# Design review: a minibinder for a Bacteroidota nucleotidyl transferase domain protein

Target sequence: MHLIQEKASGIKALCEKHKVKRLYAFGSVLTTCFNEESDVDFLVDFRKNEIPNFGANYFNFIFALEDLLGRKIDLIERAAIQNPYFKEHVEESKLLIYEFED

Starting binder, 92 residues: MVKMVYINFKVEKSKAEAYKKEFEEQGISVPFVESDEEVEELAGEDEWLPYFVVDEDGNLILRERVPSSYSREEILRIMEVVDRIYELLKSQ

Predicted complex (target, then binder):
Amino acid sequence: MHLIQEKASGIKALCEKHKVKRLYAFGSVLTTCFNEESDVDFLVDFRKNEIPNFGANYFNFIFALEDLLGRKIDLIERAAIQNPYFKEHVEESKLLIYEFED
Amino acid sequence: MVKMVYINFKVEKSKAEAYKKEFEEQGISVPFVESDEEVEELAGEDEWLPYFVVDEDGNLILRERVPSSYSREEILRIMEVVDRIYELLKSQ
């Protein structure tokens, strides 16, 4: 959690640039098990109707987060989750990091 | 080198054929799939392959695991083709 708090303004700026509706953290980054070898897991909702080049925007967001946080990023779009057990696990453990205000 | 991009078309095979042709002109192989199970079978042990679903309403959904073997430049080049094809479909 300290890494996310430390980089909070950077994360906010990237979410605004890449038209994020909501960003959540989940997994080890929220726990005491998080270490220097841990990836950072995010769950995202995008404002898709405002994104002209979605594929490029999606990966550029990942790359920018990697550069900001110095960590490998696993970014999962909520709409793309198919496995119900994984979906339940993520929804139970997630923490809201950013939400776009109209 | 040919990169694999999966497209799941649940309703319109003719659009899948047009996508396939466009990707092939860019040197990208595109297998047609009709279900998420078929994507998993084709990916096999390589769960890091990117793929796309164009749903019945024409919305592009990125079903993706970031492949560790792809460079950032390769990924963005593939996304450029995907985004261009999606824009053409929206303009119909």
């Amino acid at each position: 959690m300290h890494l996310i708090q430390e980089k909070a303004s950077g994360i906010k700026a990237l979410c605004e640039k890449h038209k994020v509706k909501r960003l959540y953290a989940f997994g080890s980054v929220l726990t005491t098990c998080f270490n220097e070898e841990s990836d950072v897991d995010f769950l995202v909702d995008f404002r898709k109707n405002e994104i002209p080049n979605f594929g490029a925007n999606y990966f550029n967001f990942i790359f920018a987060l990697e550069d900001l946080l110095g960590r490998k990023i696993d970014l999962i779009e909520r709409a793309a989750i198919q496995n119900p057990y994984f979906k339940e696990h993520v929804e139970e453990s997630k923490l809201l990091i950013y939400e776009f205000e109209d | 080198m040919v990169k694999m991009v999966y497209i799941n078309f649940k309703v319109e095979k003719s659009k899948a054929e047009a996508y396939k042709k466009e990707f092939e002109e860019q040197g990208i192989s595109v297998p047609f799939v009709e279900s998420d199970e078929e994507v998993e079978e084709l990916a096999g042990e390589d769960e890091w392959l990117p793929y796309f679903v164009v749903d019945e309403d024409g919305n592009l959904i990125l079903r993706e695991r970031v492949p560790s073997s792809y460079s950032r430049e390769e990924i963005l080049r593939i996304m450029e083709v995907v985004d261009r094809i999606y824009e053409l479909l929206k303009s119909q």

The target is a polymerase nucleotidyl transferase domain-containing protein from Bacteroidota, or possibly one domain of it. The site centers on a helix bearing target F54, Y58, F59 and F63, with backbone groups of G55 and A56 available at one end and acidic E66 and D67 at the other. The starting binder meets it mainly through its third strand and third helix.

Every structure and binding outcome here is a computed prediction, not a measurement. Each variant is made from, and compared with, the best design so far, called the parent sequence.

## 1. L60G/R72H

Binder L60 makes a backbone hydrogen bond to target K48. Binder R72 lies against target F63, hydrogen bonds to its backbone, and forms salt bridges with E66 and D67. With L60G/R72H, the binder is predicted to hold the target about as firmly, and the parent sequence stays.

G60 disengages, and H72 keeps only the packing on target F63. The pose shifts, bringing binder V5 and I7 onto the aromatic patch in place of L62, which may offset the lost polar contacts.

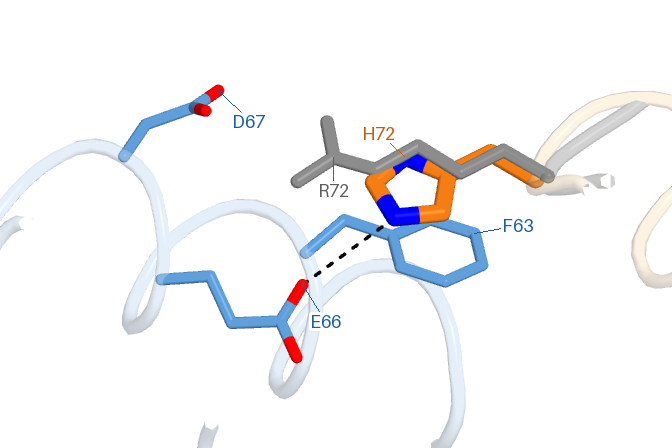
R72H beside target F63, E66 and D67, with the old side chain gray, the new one orange and target residues blue. Each close-up shows one of several predicted models, with close polar atoms joined by dashes; the discussion ignores those that don't recur across predictions.

## 2. I7V/W48F

Neither binder I7, in the first strand, nor W48, in a loop, touches the target consistently. Against the parent sequence, this variant is predicted to bind tighter, and it becomes the new parent.

In a shifted pose, V7 meets target F54, binder V5 replaces L62 against target Y58 and F59, and binder N8 gains a backbone hydrogen bond to target K48. The smaller valine may help seat the strand, though neither change is tested alone. Binder F48 makes no lasting contact.

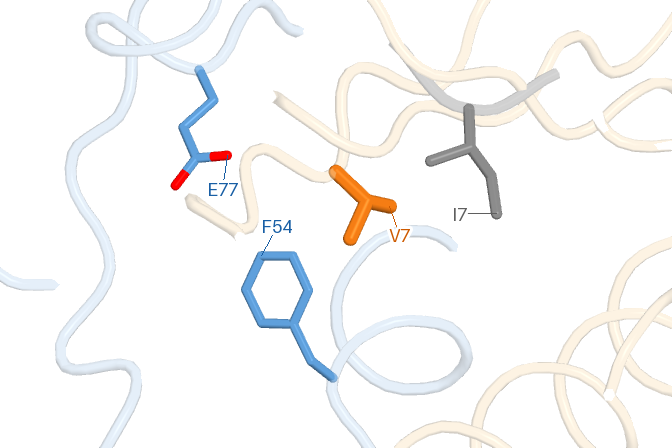
I7V near target F54 and E77, with the old binder laid onto the new pose.

## 3. D83Y/E87Y

Binder D83 touches target N53 and hydrogen bonds to the backbone of G55 and A56, while binder E87 grazes target P52. The computed result is a loss of binding relative to the parent sequence.

Y83 rests on target F54 and G55, and Y87 hydrogen bonds to the target backbone at P52 and F54. These gains apparently fail to repay the loss of the aspartate's bonds and of contacts from binder F9 and R63.

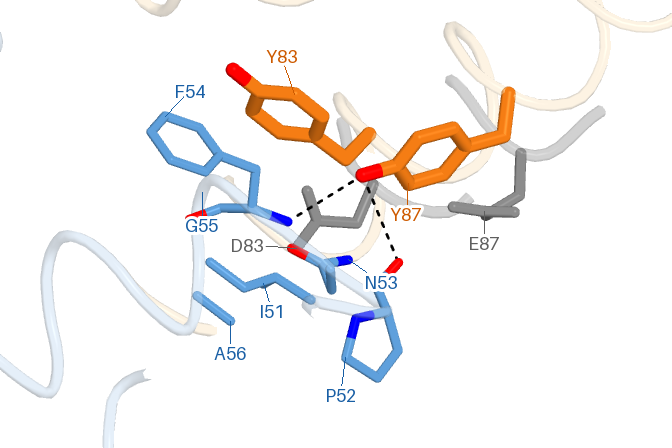
D83Y/E87Y beside target residues I51 through A56.

## 4. M1Q/R72I/L76Y

Binder M1 has no stable contact, R72 engages target F63 and the acidic pair, and binder L76 touches target N60 and F63. This variant is expected to leave the binder far less able to bind.

No reliable pose emerges. Losing the charge and crowding the helix face with tyrosine are both plausible causes.

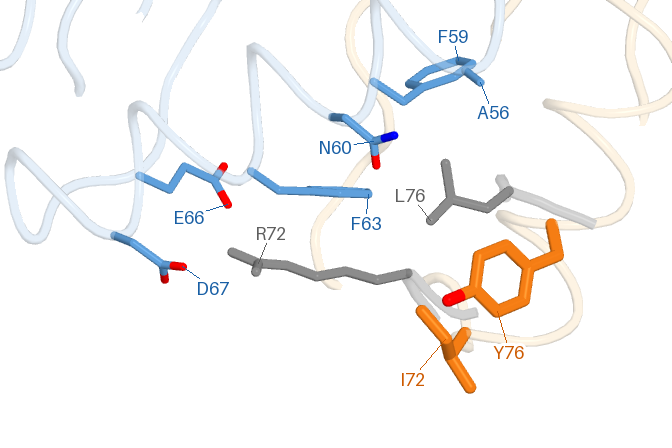
R72I/L76Y near target F59, N60, F63, E66 and D67.

## 5. N8D/D36S/I75V

Binder N8 makes backbone hydrogen bonds to target K48 and E77 and touches A80. Binder D36 brushes target Q82, and binder I75 sits against target F59 and F63. As modelled, these changes are a loss for binding.

V75 keeps both partners, but D8 and S36 are disengaged, and a shifted pose takes binder V5 and V7 off the aromatic patch. Repulsion between D8 and target E77 may contribute.

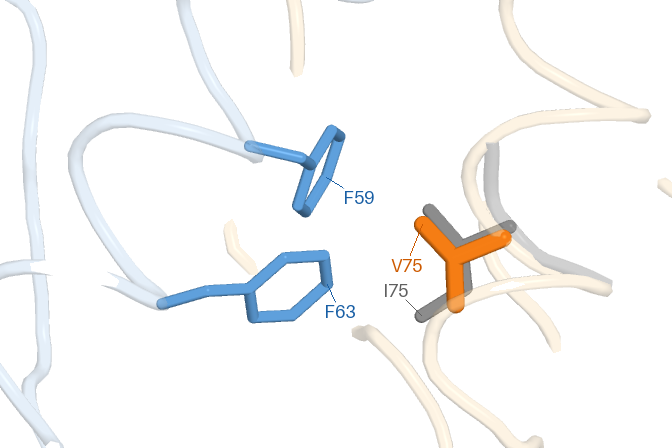
I75V beside target F59 and F63.

## 6. N8G/I75Y

Binder N8 links the first strand to target K48, E77 and A80, while binder I75 contacts target F59 and F63. Predicted recognition of the target is far poorer than in the parent sequence.

G8 retains only the bond to target K48, and Y75 still meets both rings. Glycine may loosen the strand and tyrosine may fit poorly, but the contacts alone do not explain so large a drop.

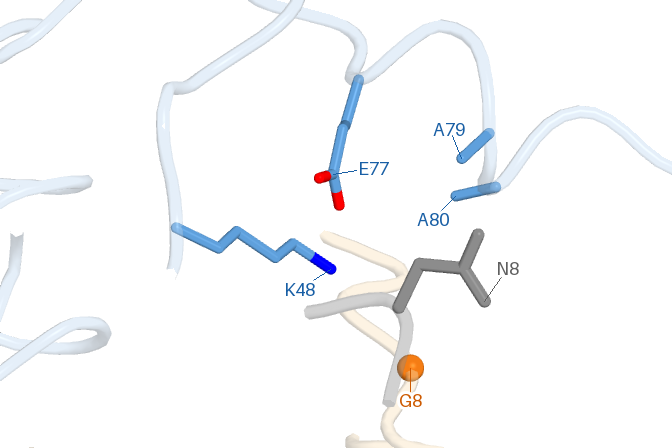
N8G near target K48, E77, A79 and A80.

## 7. K3E/F9Y/D83L

Binder K3 pairs with target E66, binder F9 rests on target F54, and binder D83 bonds to the target backbone. With these changes, the binder is predicted to hold the target far less firmly.

Its placement becomes uncertain. E3 could repel its former partner, and leucine cannot accept the aspartate's hydrogen bonds.

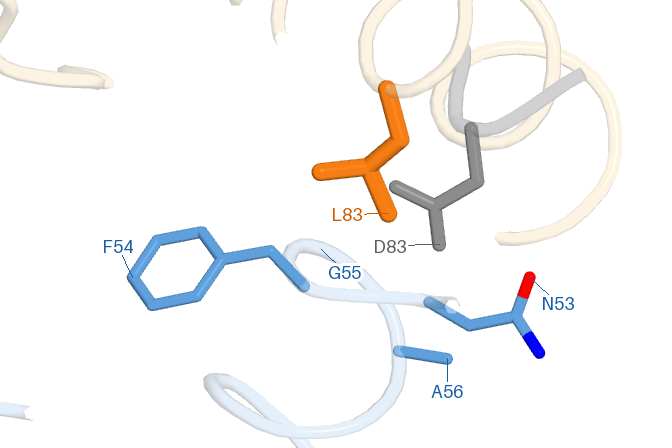
D83L near target N53 through A56, with the variant laid onto the parent's pose.

## 8. V7I/R72W

Binder V7 contacts target F54, and binder R72 spans target F63, E66 and D67. Set against the parent sequence, the variant is computed to bind much more weakly.

The complex has no dependable pose. Since the starting design accommodates I7, suspicion falls more on the bulky, uncharged tryptophan, although its effect is not isolated.

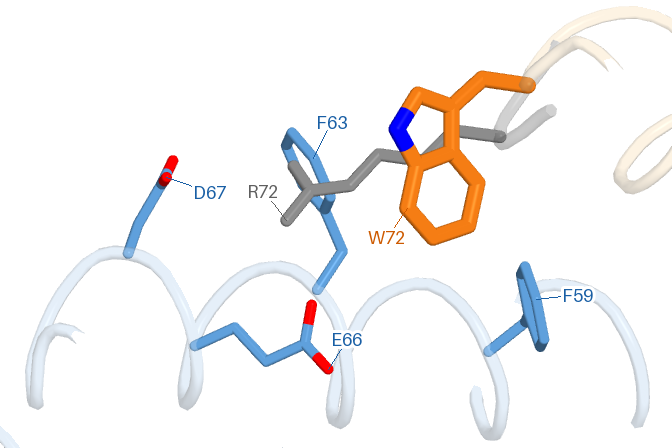
R72W near target F59, F63, E66 and D67.

## 9. V7L/E34F/V66L

Binder V7 and V66 touch target F54 and F59 respectively, while binder E34 has no regular partner. The prediction is a loss of binding relative to the parent sequence.

L66 keeps its contact and F34 gains none. The pose shifts, L7 leaves target F54, and binder V5 leaves target F59. Leucine may fit this strand position less well than compact, beta-branched valine.

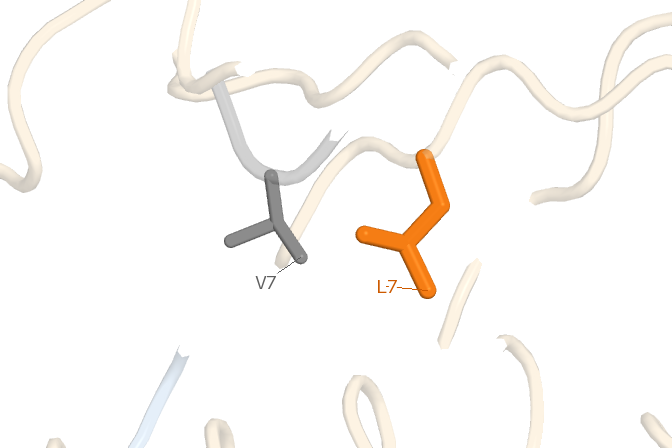
V7L with the old binder laid onto the new pose and no target residue close enough to draw.

## 10. D36S/R72E

Binder D36 skims target Q82, and binder R72 pairs with target E66 and D67. The variant is expected to leave the binder much less able to bind.

No bound arrangement is well defined. A glutamate facing two target carboxylates makes charge repulsion a likely explanation.

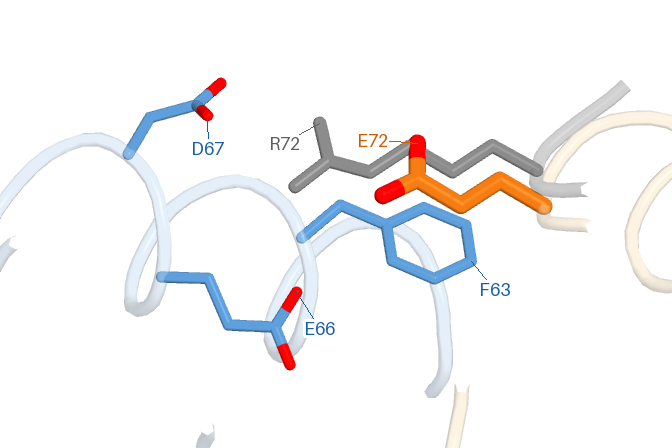
R72E beside target F63, E66 and D67.

## 11. L76P/D83Q

On the binder's third helix, L76 contacts target N60 and F63, and D83 bonds to the backbone of target G55 and A56. The pair of changes is a large predicted loss for binding.

The binder cannot be placed with confidence. Proline probably disrupts the helix, while glutamine is longer than aspartate and lacks its charge.

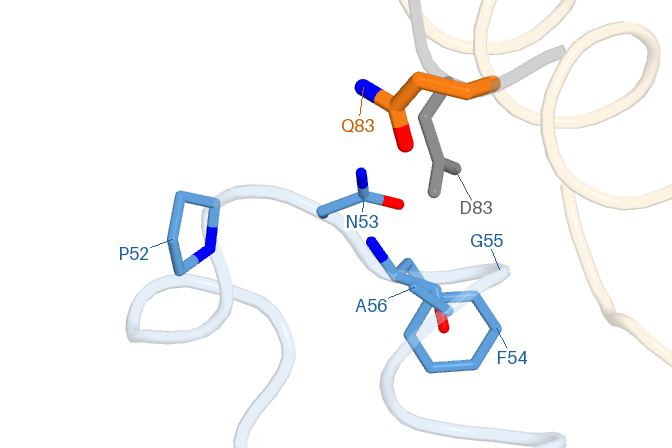
D83Q near target P52 through A56.

## 12. D36N/I75Y/D83L

Binder D36 lies at the edge of target Q82, binder I75 meets target F59 and F63, and binder D83 caps the start of the target helix. Modelled recognition is far poorer than in the parent sequence.

The pose is unresolved. I75Y and D83L each appear in another sharply weakened prediction, so added bulk, lost capping or both could be responsible.

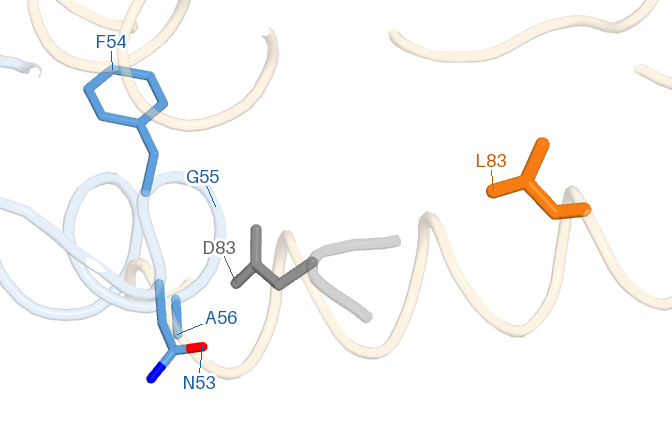
D83L beside target N53 through A56, with the variant overlaid on the parent's pose.

## 13. N8F/S35D/L76S

Binder N8 contacts target K48, E77 and A80, binder S35 grazes target Q82, and binder L76 touches target N60 and F63. With these changes, the predicted hold on the target is much less firm.

No trustworthy pose results. Phenylalanine may crowd a polar spot, while serine gives up hydrophobic surface on the helix.

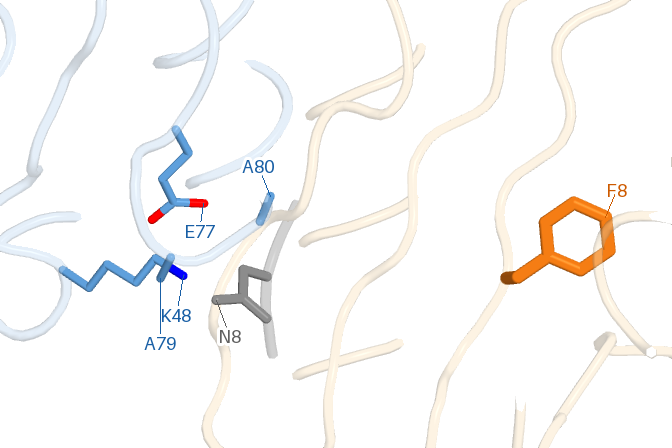
N8F near target K48, E77, A79 and A80, with the variant laid onto the parent's pose.

## 14. F9M/V53L

Binder F9 lies against target F54, and binder V53 just reaches target Q82. Variant and parent sequence are predicted to bind about equally, so the parent stays.

M9 only brushes target F54, while L53 makes fuller contact with target Q82. The two effects may cancel.

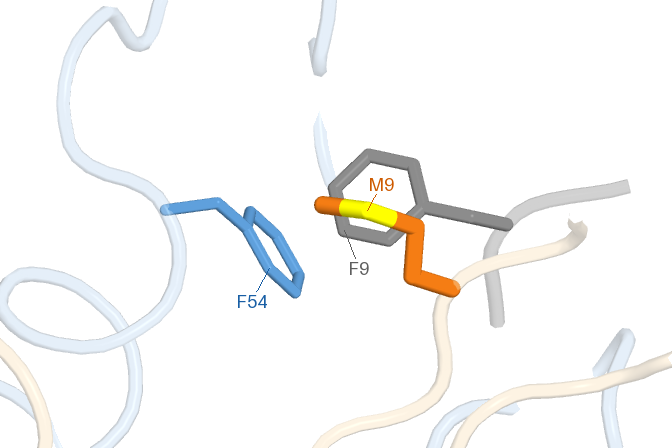
F9M beside target F54.

## 15. E34M/R72V/I75M

Binder E34 makes no consistent contact, whereas R72 and I75 together cover target F59, F63, E66 and D67. The computed result is a large loss of binding.

The pose is too uncertain to assign contacts. Valine cannot form the arginine's salt bridges, and flexible methionine may pack less snugly than isoleucine.

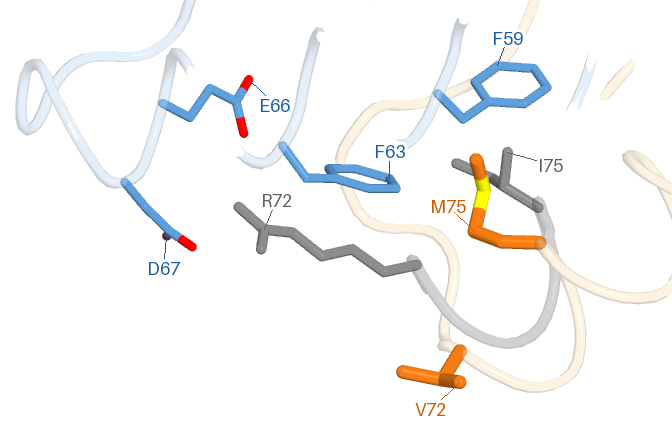
R72V/I75M near target F59, F63, E66 and D67.

## 16. V5H/E12P/F48W

Binder V5 touches target Y58 and F59, while binder loop residues E12 and F48 have no steady partners. This variant is expected to leave the binder far better able to bind, and it becomes the parent sequence.

H5 lies against target F59 and I62. Nearby, binder K3 gains a salt bridge to target D39, V7 reaches target F59, and N8 gains a hydrogen bond to target E77, though binder R63 leaves target A80. Histidine may seat the strand better. P12 and the restored W48 make no stable contact but could influence the fold, so the credit cannot be assigned to one change.

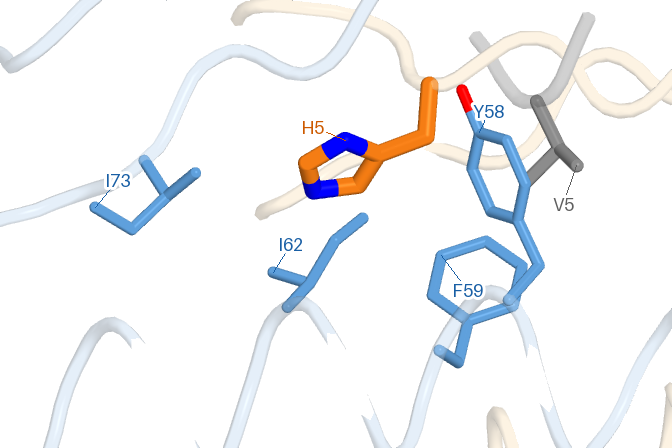
V5H among target Y58, F59, I62 and I73.

## 17. K10P/S35P/L49Y

Binder K10, S35 and L49 all lack persistent target contacts. As modelled, changing them makes little difference to binding, and the parent sequence is kept.

P10 grazes target K48 and binder L76 picks up target A56, while P35 and Y49 stay uninvolved. These positions appear peripheral.

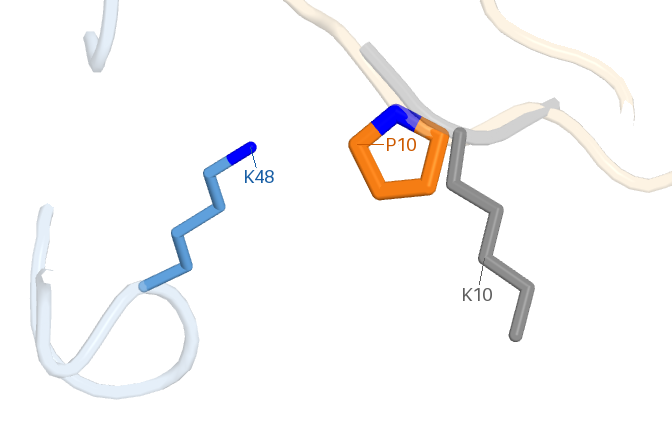
K10P near target K48.

## 18. F9I/E56K/R63H

Binder F9 contacts target F54, binder E56 forms a salt bridge with target K87, and binder R63 skims target A80 and Q82. Predicted recognition is far poorer than in the parent sequence.

I9 and K56 disengage, H63 only brushes target Q82, and binder N8 loses its hydrogen bond to target E77. Lost aromatic packing and the charge reversal may both contribute.

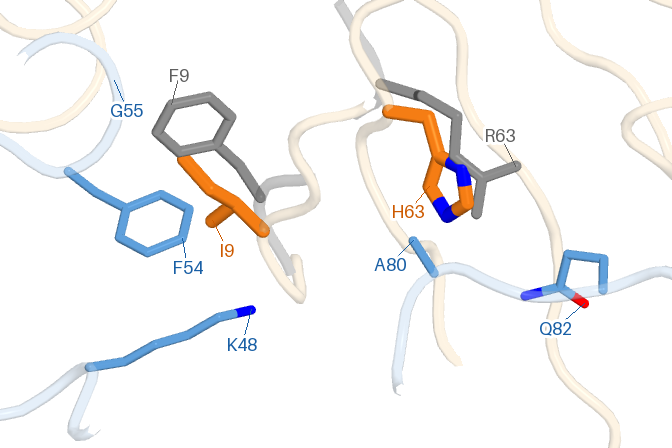
R63H/F9I near target K48, F54, G55, A80 and Q82.

## The design and what the target favors

The best design overall is variant 16, which carries V5H/I7V/E12P relative to the start. It is predicted to bind far better than the starting binder, with a confidently modelled interface.

Final sequence: MVKMHYVNFKVPKSKAEAYKKEFEEQGISVPFVESDEEVEELAGEDEWLPYFVVDEDGNLILRERVPSSYSREEILRIMEVVDRIYELLKSQ

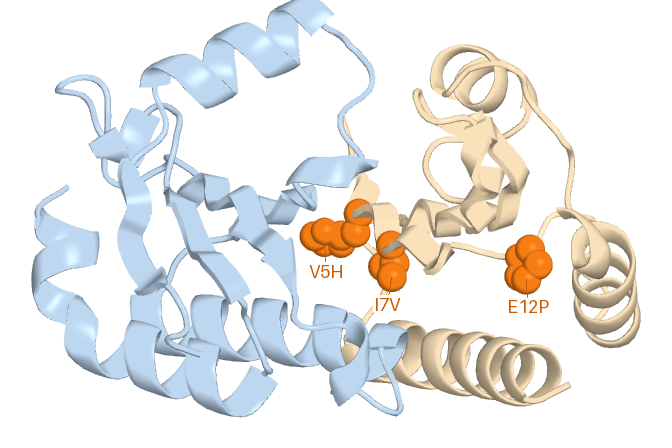
The final complex, with the target pale blue, the binder pale orange and side chains that differ from the start as orange spheres.

The predictions favor covering the target's aromatic helix with both a strand and a helix. On the binder's first strand, they favor H5 against target F59 and I62, compact V7 among target F54, Y58 and F59, and F9 on target F54. Binder Y6 makes a backbone hydrogen bond to target Y58, and polar N8 bonds to target K48 and E77. At the rim, binder K3 and E56 complement target D39 and K87.

Moderately sized hydrophobic side chains at binder V66, I75, L76 and M79 cover target F59 and F63. Two charged residues flank them: binder R72 faces target E66 and D67, and binder D83 accepts hydrogen bonds from the backbone of target G55 and A56.

Because every variant combines changes, cautions about single positions are inferences. The predictions disfavor replacing binder N8 or D83, placing acidic or hydrophobic residues at 72, and putting tyrosine at 75 or tyrosine, proline or serine at 76. Histidine is the only tested substitute tolerated at 72, alongside L60G and in a shifted pose. Binder positions 10, 35 and 49 appear to offer more freedom.